# Minibinder variants against lumazine synthase

The binder covers a surface of gammaproteobacterial 6,7-dimethyl-8-ribityllumazine synthase where an exposed β-strand runs beside a helix. Hydrophobic side chains lie between the two, with charged residues around the rim.

Target sequence: MQYSKPAEDLKPVKSFPVAIITSQFNSDITAALKEGAVDQLRKRGIEDKDILLFDVPGAIEIPLVAQRIASKKMAKAIITLGSVIRGDTSHYDLVCDVVSDGCMRVCLDHSIPVLFGVLTTENNEQAWDRLGGKYGHKGREVADCAVAMHELLTNLG

Starting binder, 65 residues: QTEEQRRENYTKEPEGEDLVVDVKQKEGESWAEFVDTALEVYERLKAREGDLFTHIIINLIGLNR

All structures and effects on binding here are computed from a model of the interface, not measured.

At the start, the binder's second helix lays Trp31, Val35, Leu39 and Tyr42 against this surface, while its third strand pairs with the target strand through Ile58 and Leu60. Each round is compared with the reference, the best design so far. Residues belong to the binder unless marked as the target's.

## Round 1: Lys46Glu, Leu60Gly

In the presence of Lys46Glu and Leu60Gly, predicted binding appears greatly diminished. In the reference, Lys46 hydrogen-bonds to the backbone of target Lys49, while Leu60 touches target Phe54 and pairs with target Asp55. The variant cannot be placed reliably. Glutamate cannot donate that hydrogen bond and glycine may loosen the strand, so either could be responsible.

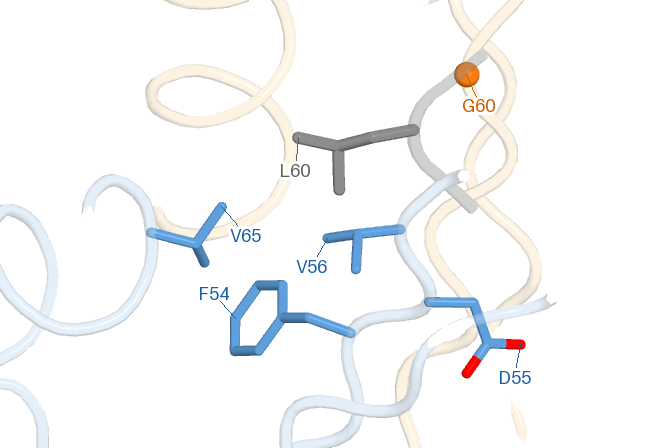
Leu60Gly overlaid on the reference pose near target Phe54 and Asp55, with the old side chain gray, the new residue orange and target residues blue. Each close-up shows one of several predicted models, with close polar atoms joined by dashes; the text goes by what most predictions agree on, which may be fewer bonds.

## Round 2: Ile58Arg, Leu60Asn, Arg65Phe

The Ile58Arg, Leu60Asn and Arg65Phe variant shows a large loss in computed affinity. Ile58 and Leu60 originally rest on target Phe54, and Arg65 on target Pro57; afterward, no dependable binding mode emerges. Polar side chains may suit the phenylalanine poorly, though the three effects are not separated.

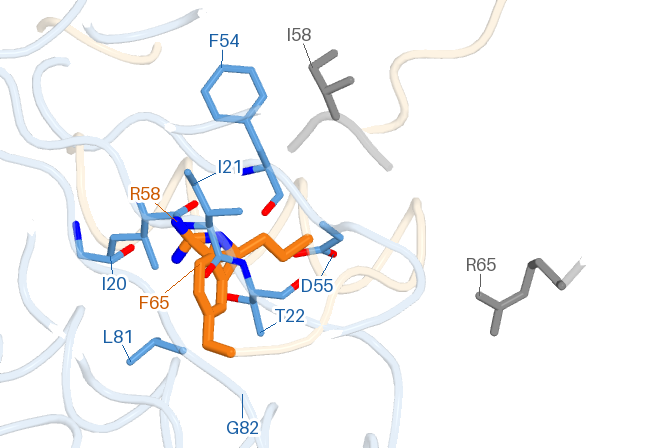
Arg65Phe and Ile58Arg overlaid on the reference pose, with target residues including Phe54 and Asp55.

## Round 3: Glu43Phe, Gly62Ser

For Glu43Phe with Gly62Ser, predicted affinity is flagged as down. Helix position 43 still touches target Met74, and loop position 62 still only grazes target Pro57. Leu60 slips off target Phe54, but the contacts offer no clear cause.

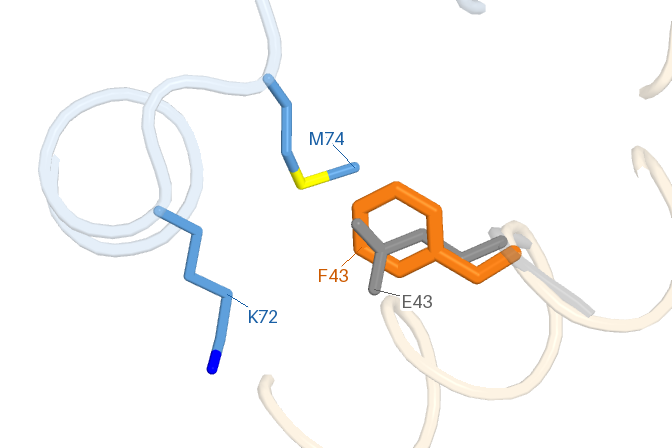
Glu43Phe beside target Lys72 and Met74.

## Round 4: Glu8Phe

The Glu8Phe variant is predicted to bind about as strongly as the reference, and is not kept. Neither side chain at this first-helix position makes lasting target contact. Leu60 again leaves target Phe54, suggesting that this contact is dispensable.

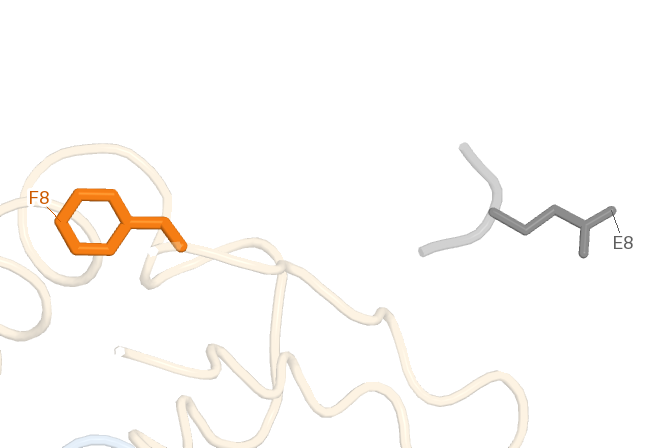
Glu8Phe with the old binder overlaid on the new pose and no target residue nearby.

## Round 5: Leu39Trp, Tyr42Met, Asn59His

With Leu39Trp, Tyr42Met and Asn59His, modelled binding appears much weaker. Leu39 normally sits among target Phe54, Arg68, Ile69, Lys72 and Met74, with Tyr42 on target Leu52 and Phe54, and Asn59 on target Asp55. The variant's placement is uncertain. Tryptophan may overfill the leucine's site, although the other mutations could contribute.

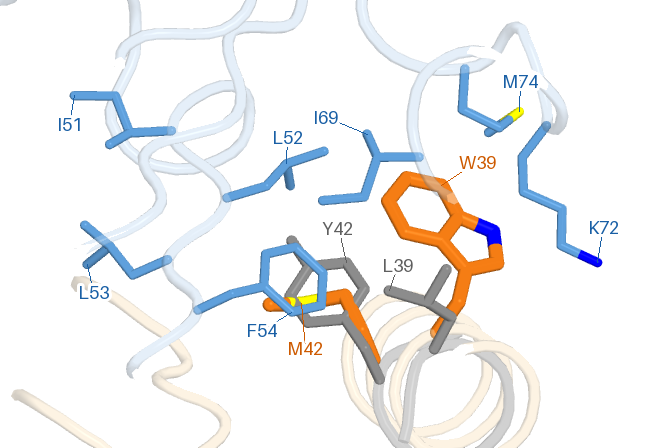
Leu39Trp and Tyr42Met near target Leu52, Phe54, Ile69 and Met74.

## Round 6: Arg65Gln

Assessed against the target, Arg65Gln gives a predicted gain in affinity and becomes the reference. The terminal residue leans on target Pro57 both before and after. A shorter, neutral side chain may be easier to accommodate, but the contacts do not show why.

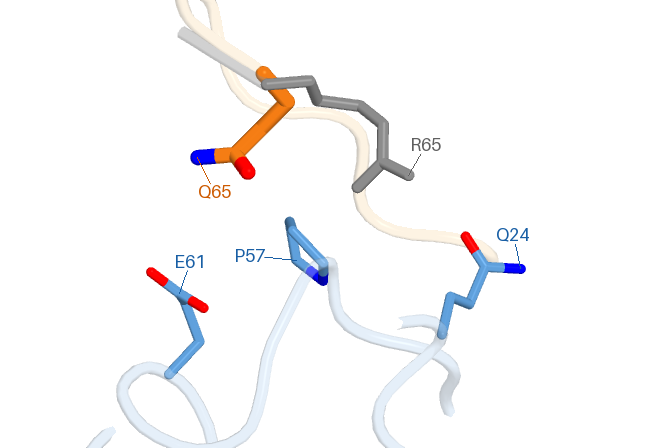
Arg65Gln near target Gln24, Pro57 and Glu61.

## Round 7: Val35Asp, His55Trp, Leu60Arg

Val35Asp, His55Trp and Leu60Arg send computed affinity sharply down. In the reference, Val35 nestles against target Leu64, Val65 and Arg68, His55 hydrogen-bonds to target Asp48, and Leu60 pairs with target Asp55. No trustworthy complex is predicted for the variant. Charges at hydrophobic positions and the loss of histidine's hydrogen bond are plausible causes.

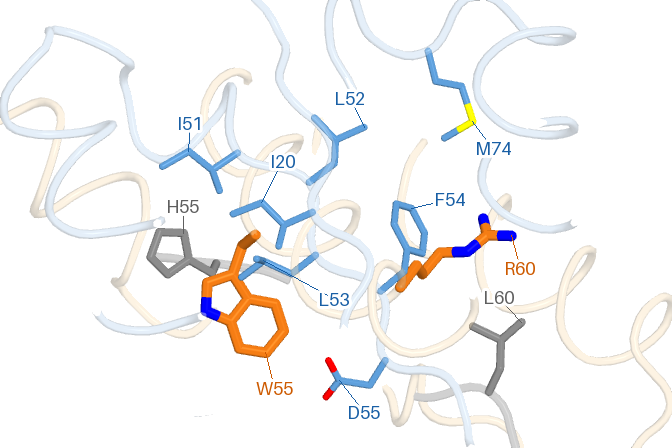
His55Trp and Leu60Arg overlaid on the reference pose along target Ile51 to Asp55.

## Round 8: Leu39Gln, Asn59Lys

The Leu39Gln and Asn59Lys variant is expected to bind far less strongly. The reference has Leu39 in its largely hydrophobic pocket and Asn59 against target Asp55, whereas the variant has no well-defined position. Burying a polar amide at 39 is probably costly, though the lysine's share is unknown.

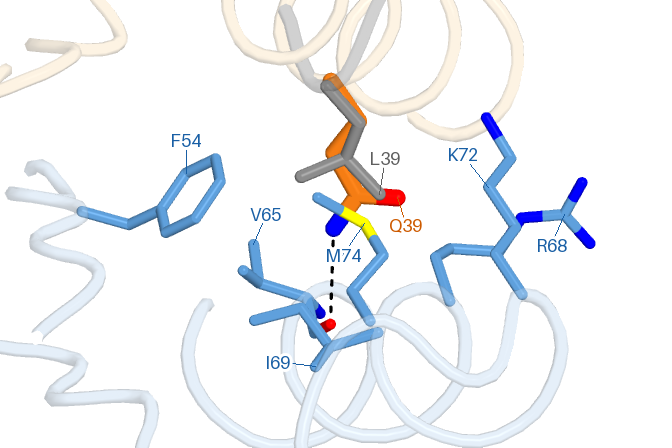
Leu39Gln among target Phe54, Val65, Arg68, Ile69, Lys72 and Met74.

## Round 9: Glu43Trp

In the presence of Glu43Trp, predicted binding falls steeply. Tryptophan keeps the contact with target Met74, and Asp36 even gains a salt bridge to target Lys72, so the contacts leave the loss unexplained. Taken with round 3, it suggests that aromatic bulk is unwelcome here.

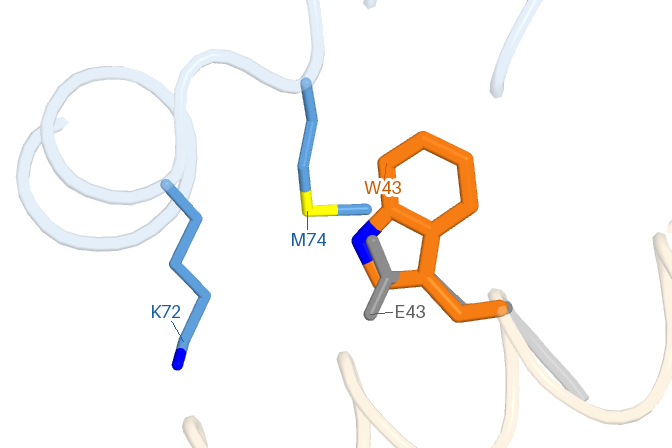
Glu43Trp beside target Lys72 and Met74.

## Round 10: Arg7Ala, Ala32Glu, Ile57Glu

Arg7Ala, Ala32Glu and Ile57Glu bring a gain in modelled affinity, and all three join Gln65 in the reference. Ala32 only brushes target Leu64, whereas Glu32 forms a salt bridge with target Arg68. Glu57 retains isoleucine's contact with target Leu53 and adds a salt bridge to target Lys34, despite lying against the like-charged target Asp55.

Position 7 has no steady contact either way, and Leu60 comes off target Phe54. Pairing with the basic rim is the likely benefit, but no single mutation can be credited.

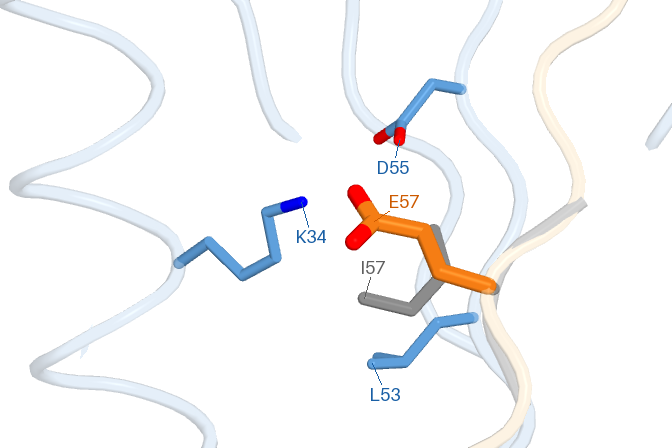
Ile57Glu with target Lys34, Leu53 and Asp55.

## Round 11: Phe53Tyr

For Phe53Tyr, predicted affinity is essentially flat, and the reference stands. This binder loop residue has no persistent target contact with or without the hydroxyl.

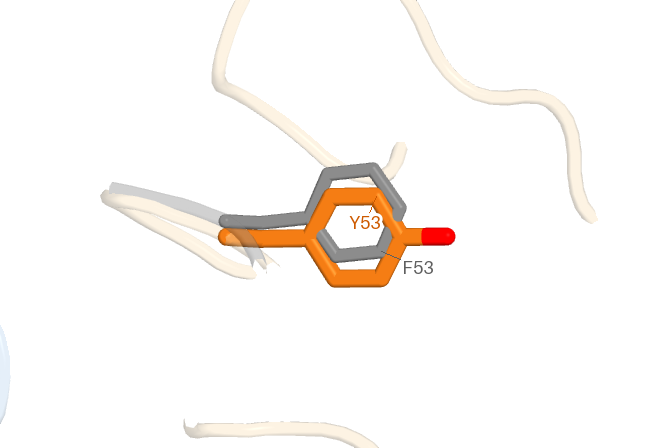
Phe53Tyr, with no target residue close enough to draw.

## Round 12: Val35Ile

The Val35Ile variant is predicted to bind less strongly. Valine touches target Val65 and Arg68 in this reference, and isoleucine also reaches target Leu64. Elsewhere, Asp36 picks up target Lys72 and His55 picks up target Ile51. Added contact need not mean better fit: the extra carbon may crowd the facing helices.

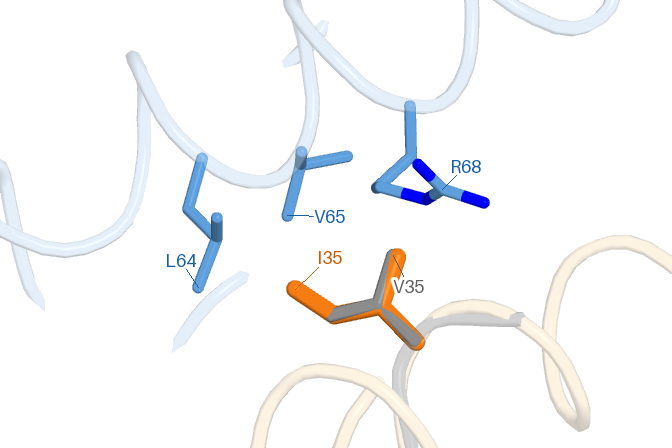
Val35Ile against target Leu64, Val65 and Arg68.

## Round 13: Glu32Leu, Tyr42Trp

With Glu32Leu and Tyr42Trp, computed binding appears greatly diminished. Leu32 touches target Arg68 but cannot form glutamate's salt bridge. Trp42 keeps target Leu52 and Phe54 but loses tyrosine's contact with target Met74, while His55 gains target Ile51. The missing charge, the larger ring or both may be to blame.

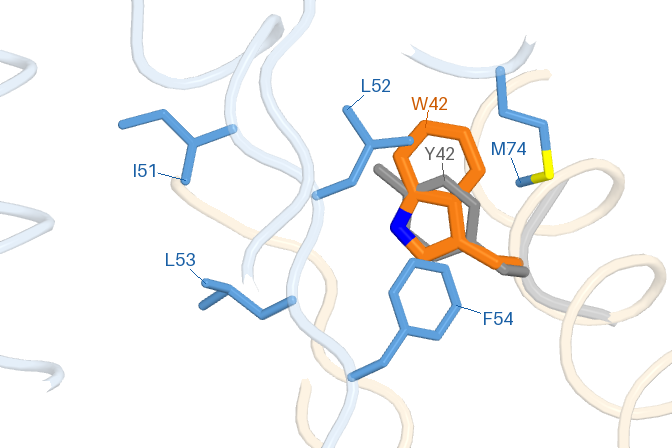
Tyr42Trp near target Leu52, Phe54 and Met74.

## Round 14: Trp31Phe, Gln65Arg

Trp31Phe with Gln65Arg yields little change in predicted affinity, and neither is kept. Phenylalanine meets target Glu61 and Leu64 just as tryptophan does, while Arg65 lacks glutamine's steady contact with target Pro57. The smaller ring seems adequate, although it could be offsetting a cost of reversing round 6.

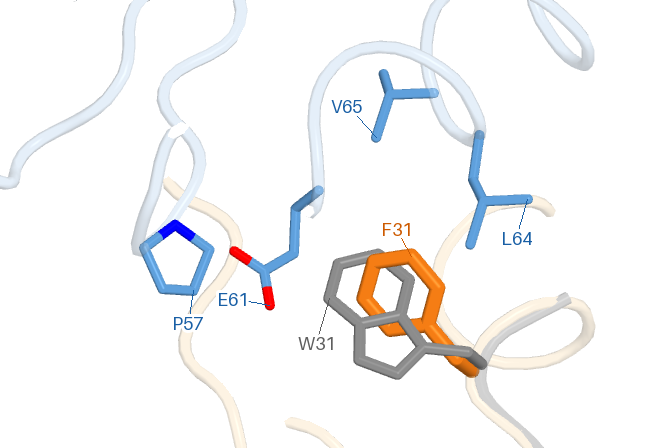
Trp31Phe with target Pro57, Glu61, Leu64 and Val65.

## Round 15: Glu8Phe, Glu15Val

For Glu8Phe with Glu15Val, computed affinity is up, and both enter the reference. Neither position steadily touches the target before or after, and Glu43 loses its contact with target Met74, so the contacts do not account for the gain. Glu8Phe alone is neutral in round 4, which hints at first-strand Val15 or the combination, though the background differs.

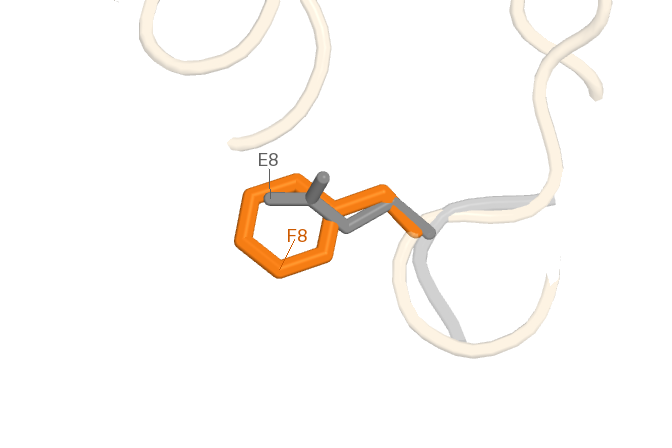
Glu8Phe, with no target residue within drawing range.

## Round 16: Asp36Ser, Glu43Phe, Ile58Lys

The Asp36Ser, Glu43Phe and Ile58Lys variant is expected to bind much less strongly. In the reference, Asp36 and Glu43 form salt bridges with target Arg68 and Lys72 respectively, and Ile58 lies on target Phe54. The variant finds no convincing arrangement. Removing both acids and putting a charge beside the target ring may each contribute.

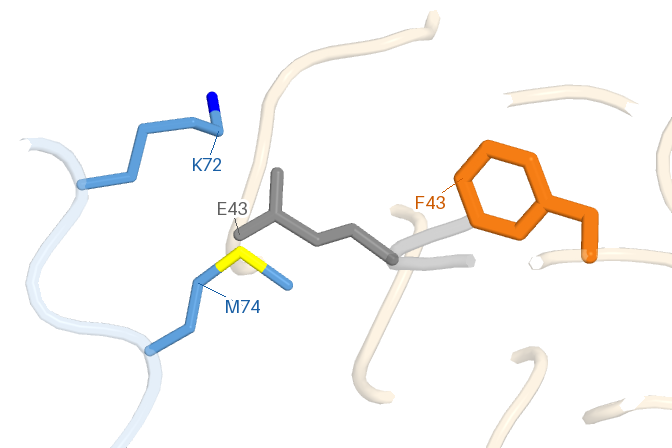
Glu43Phe overlaid on the reference pose beside target Lys72 and Met74.

## Round 17: Glu43Lys, Ile58Met

In the presence of Glu43Lys and Ile58Met, predicted binding appears about the same, so the reference stays. Position 43 trades its salt bridge to target Lys72 for contact with target Met74, and Val35 loses target Leu64. Met58 preserves the backbone bonds to target Leu53 and Asp55 and still covers target Phe54. The salt bridge thus seems optional, unless methionine compensates.

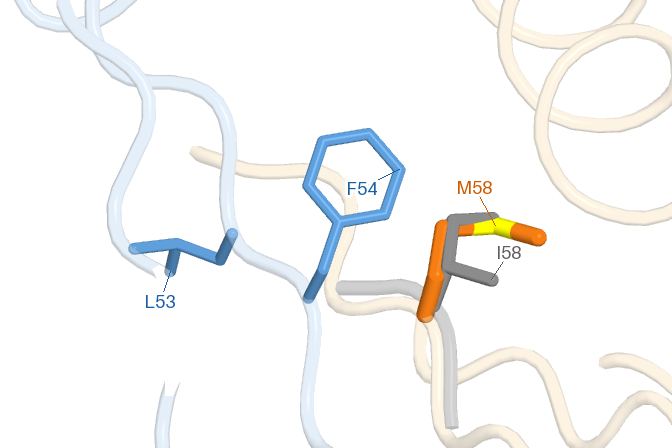
Ile58Met beside target Leu53 and Phe54.

## Round 18: Asn59Arg

Asn59Arg shows no appreciable change in modelled affinity and is not kept. Asparagine only skims target Gln24 and Asp55, whereas arginine rests against the aspartate. Glu43 meanwhile shifts from its bridge with target Lys72 to target Met74. These changes may be minor or may cancel.

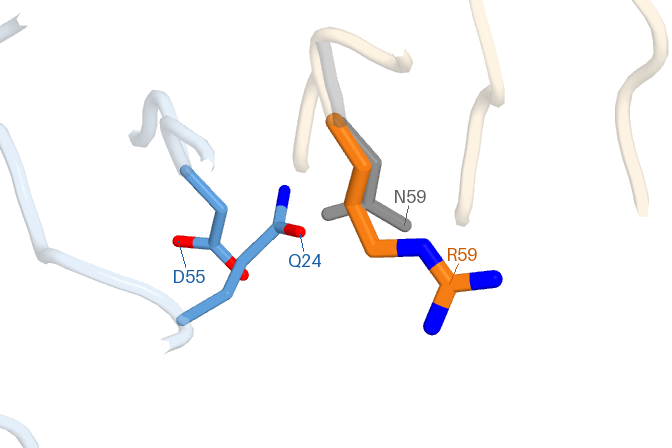
Asn59Arg near target Gln24 and Asp55.

## The final reference

The best design is the round 15 variant, carrying Arg7Ala, Glu8Phe, Glu15Val, Ala32Glu, Ile57Glu and Arg65Gln. Its interface is confidently modelled, and its predicted binding is far better than the start's.

Final sequence: QTEEQRAFNYTKEPVGEDLVVDVKQKEGESWEEFVDTALEVYERLKAREGDLFTHIEINLIGLNQ

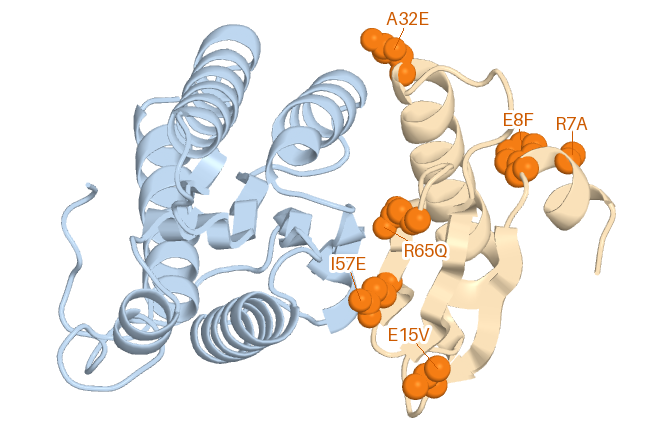
The final complex, with the target pale blue, the binder pale orange and side chains that differ from the start as orange spheres.

## What this target wants from a binder

The predictions favor closely sized hydrophobic side chains along the second helix: an aromatic ring at 31, valine at 35, leucine at 39 and tyrosine at 42. Even isoleucine fares worse at 35, while the evidence for the other three comes from combined mutations.

They also favor a strand paired with target Leu53 and Asp55, with isoleucine or methionine at 58 over target Phe54 and leucine at 60. His55 and Lys46 supply hydrogen bonds to target Asp48 and the backbone of target Lys49.

At the rim, the preferred design sets Asp36 against target Arg68, Glu57 against target Lys34 and Gln65 against target Pro57. Glutamate is also part of the favored set at 32, although in the final model it rests on target Leu64 instead of bridging to target Arg68. Position 43 appears to accept a flexible side chain of either charge.

The predictions argue against aromatics at 43, extra bulk at 35, 39 or 42, and combinations that put polar or charged residues at 35, 39, 58 or 60, or glycine at 60.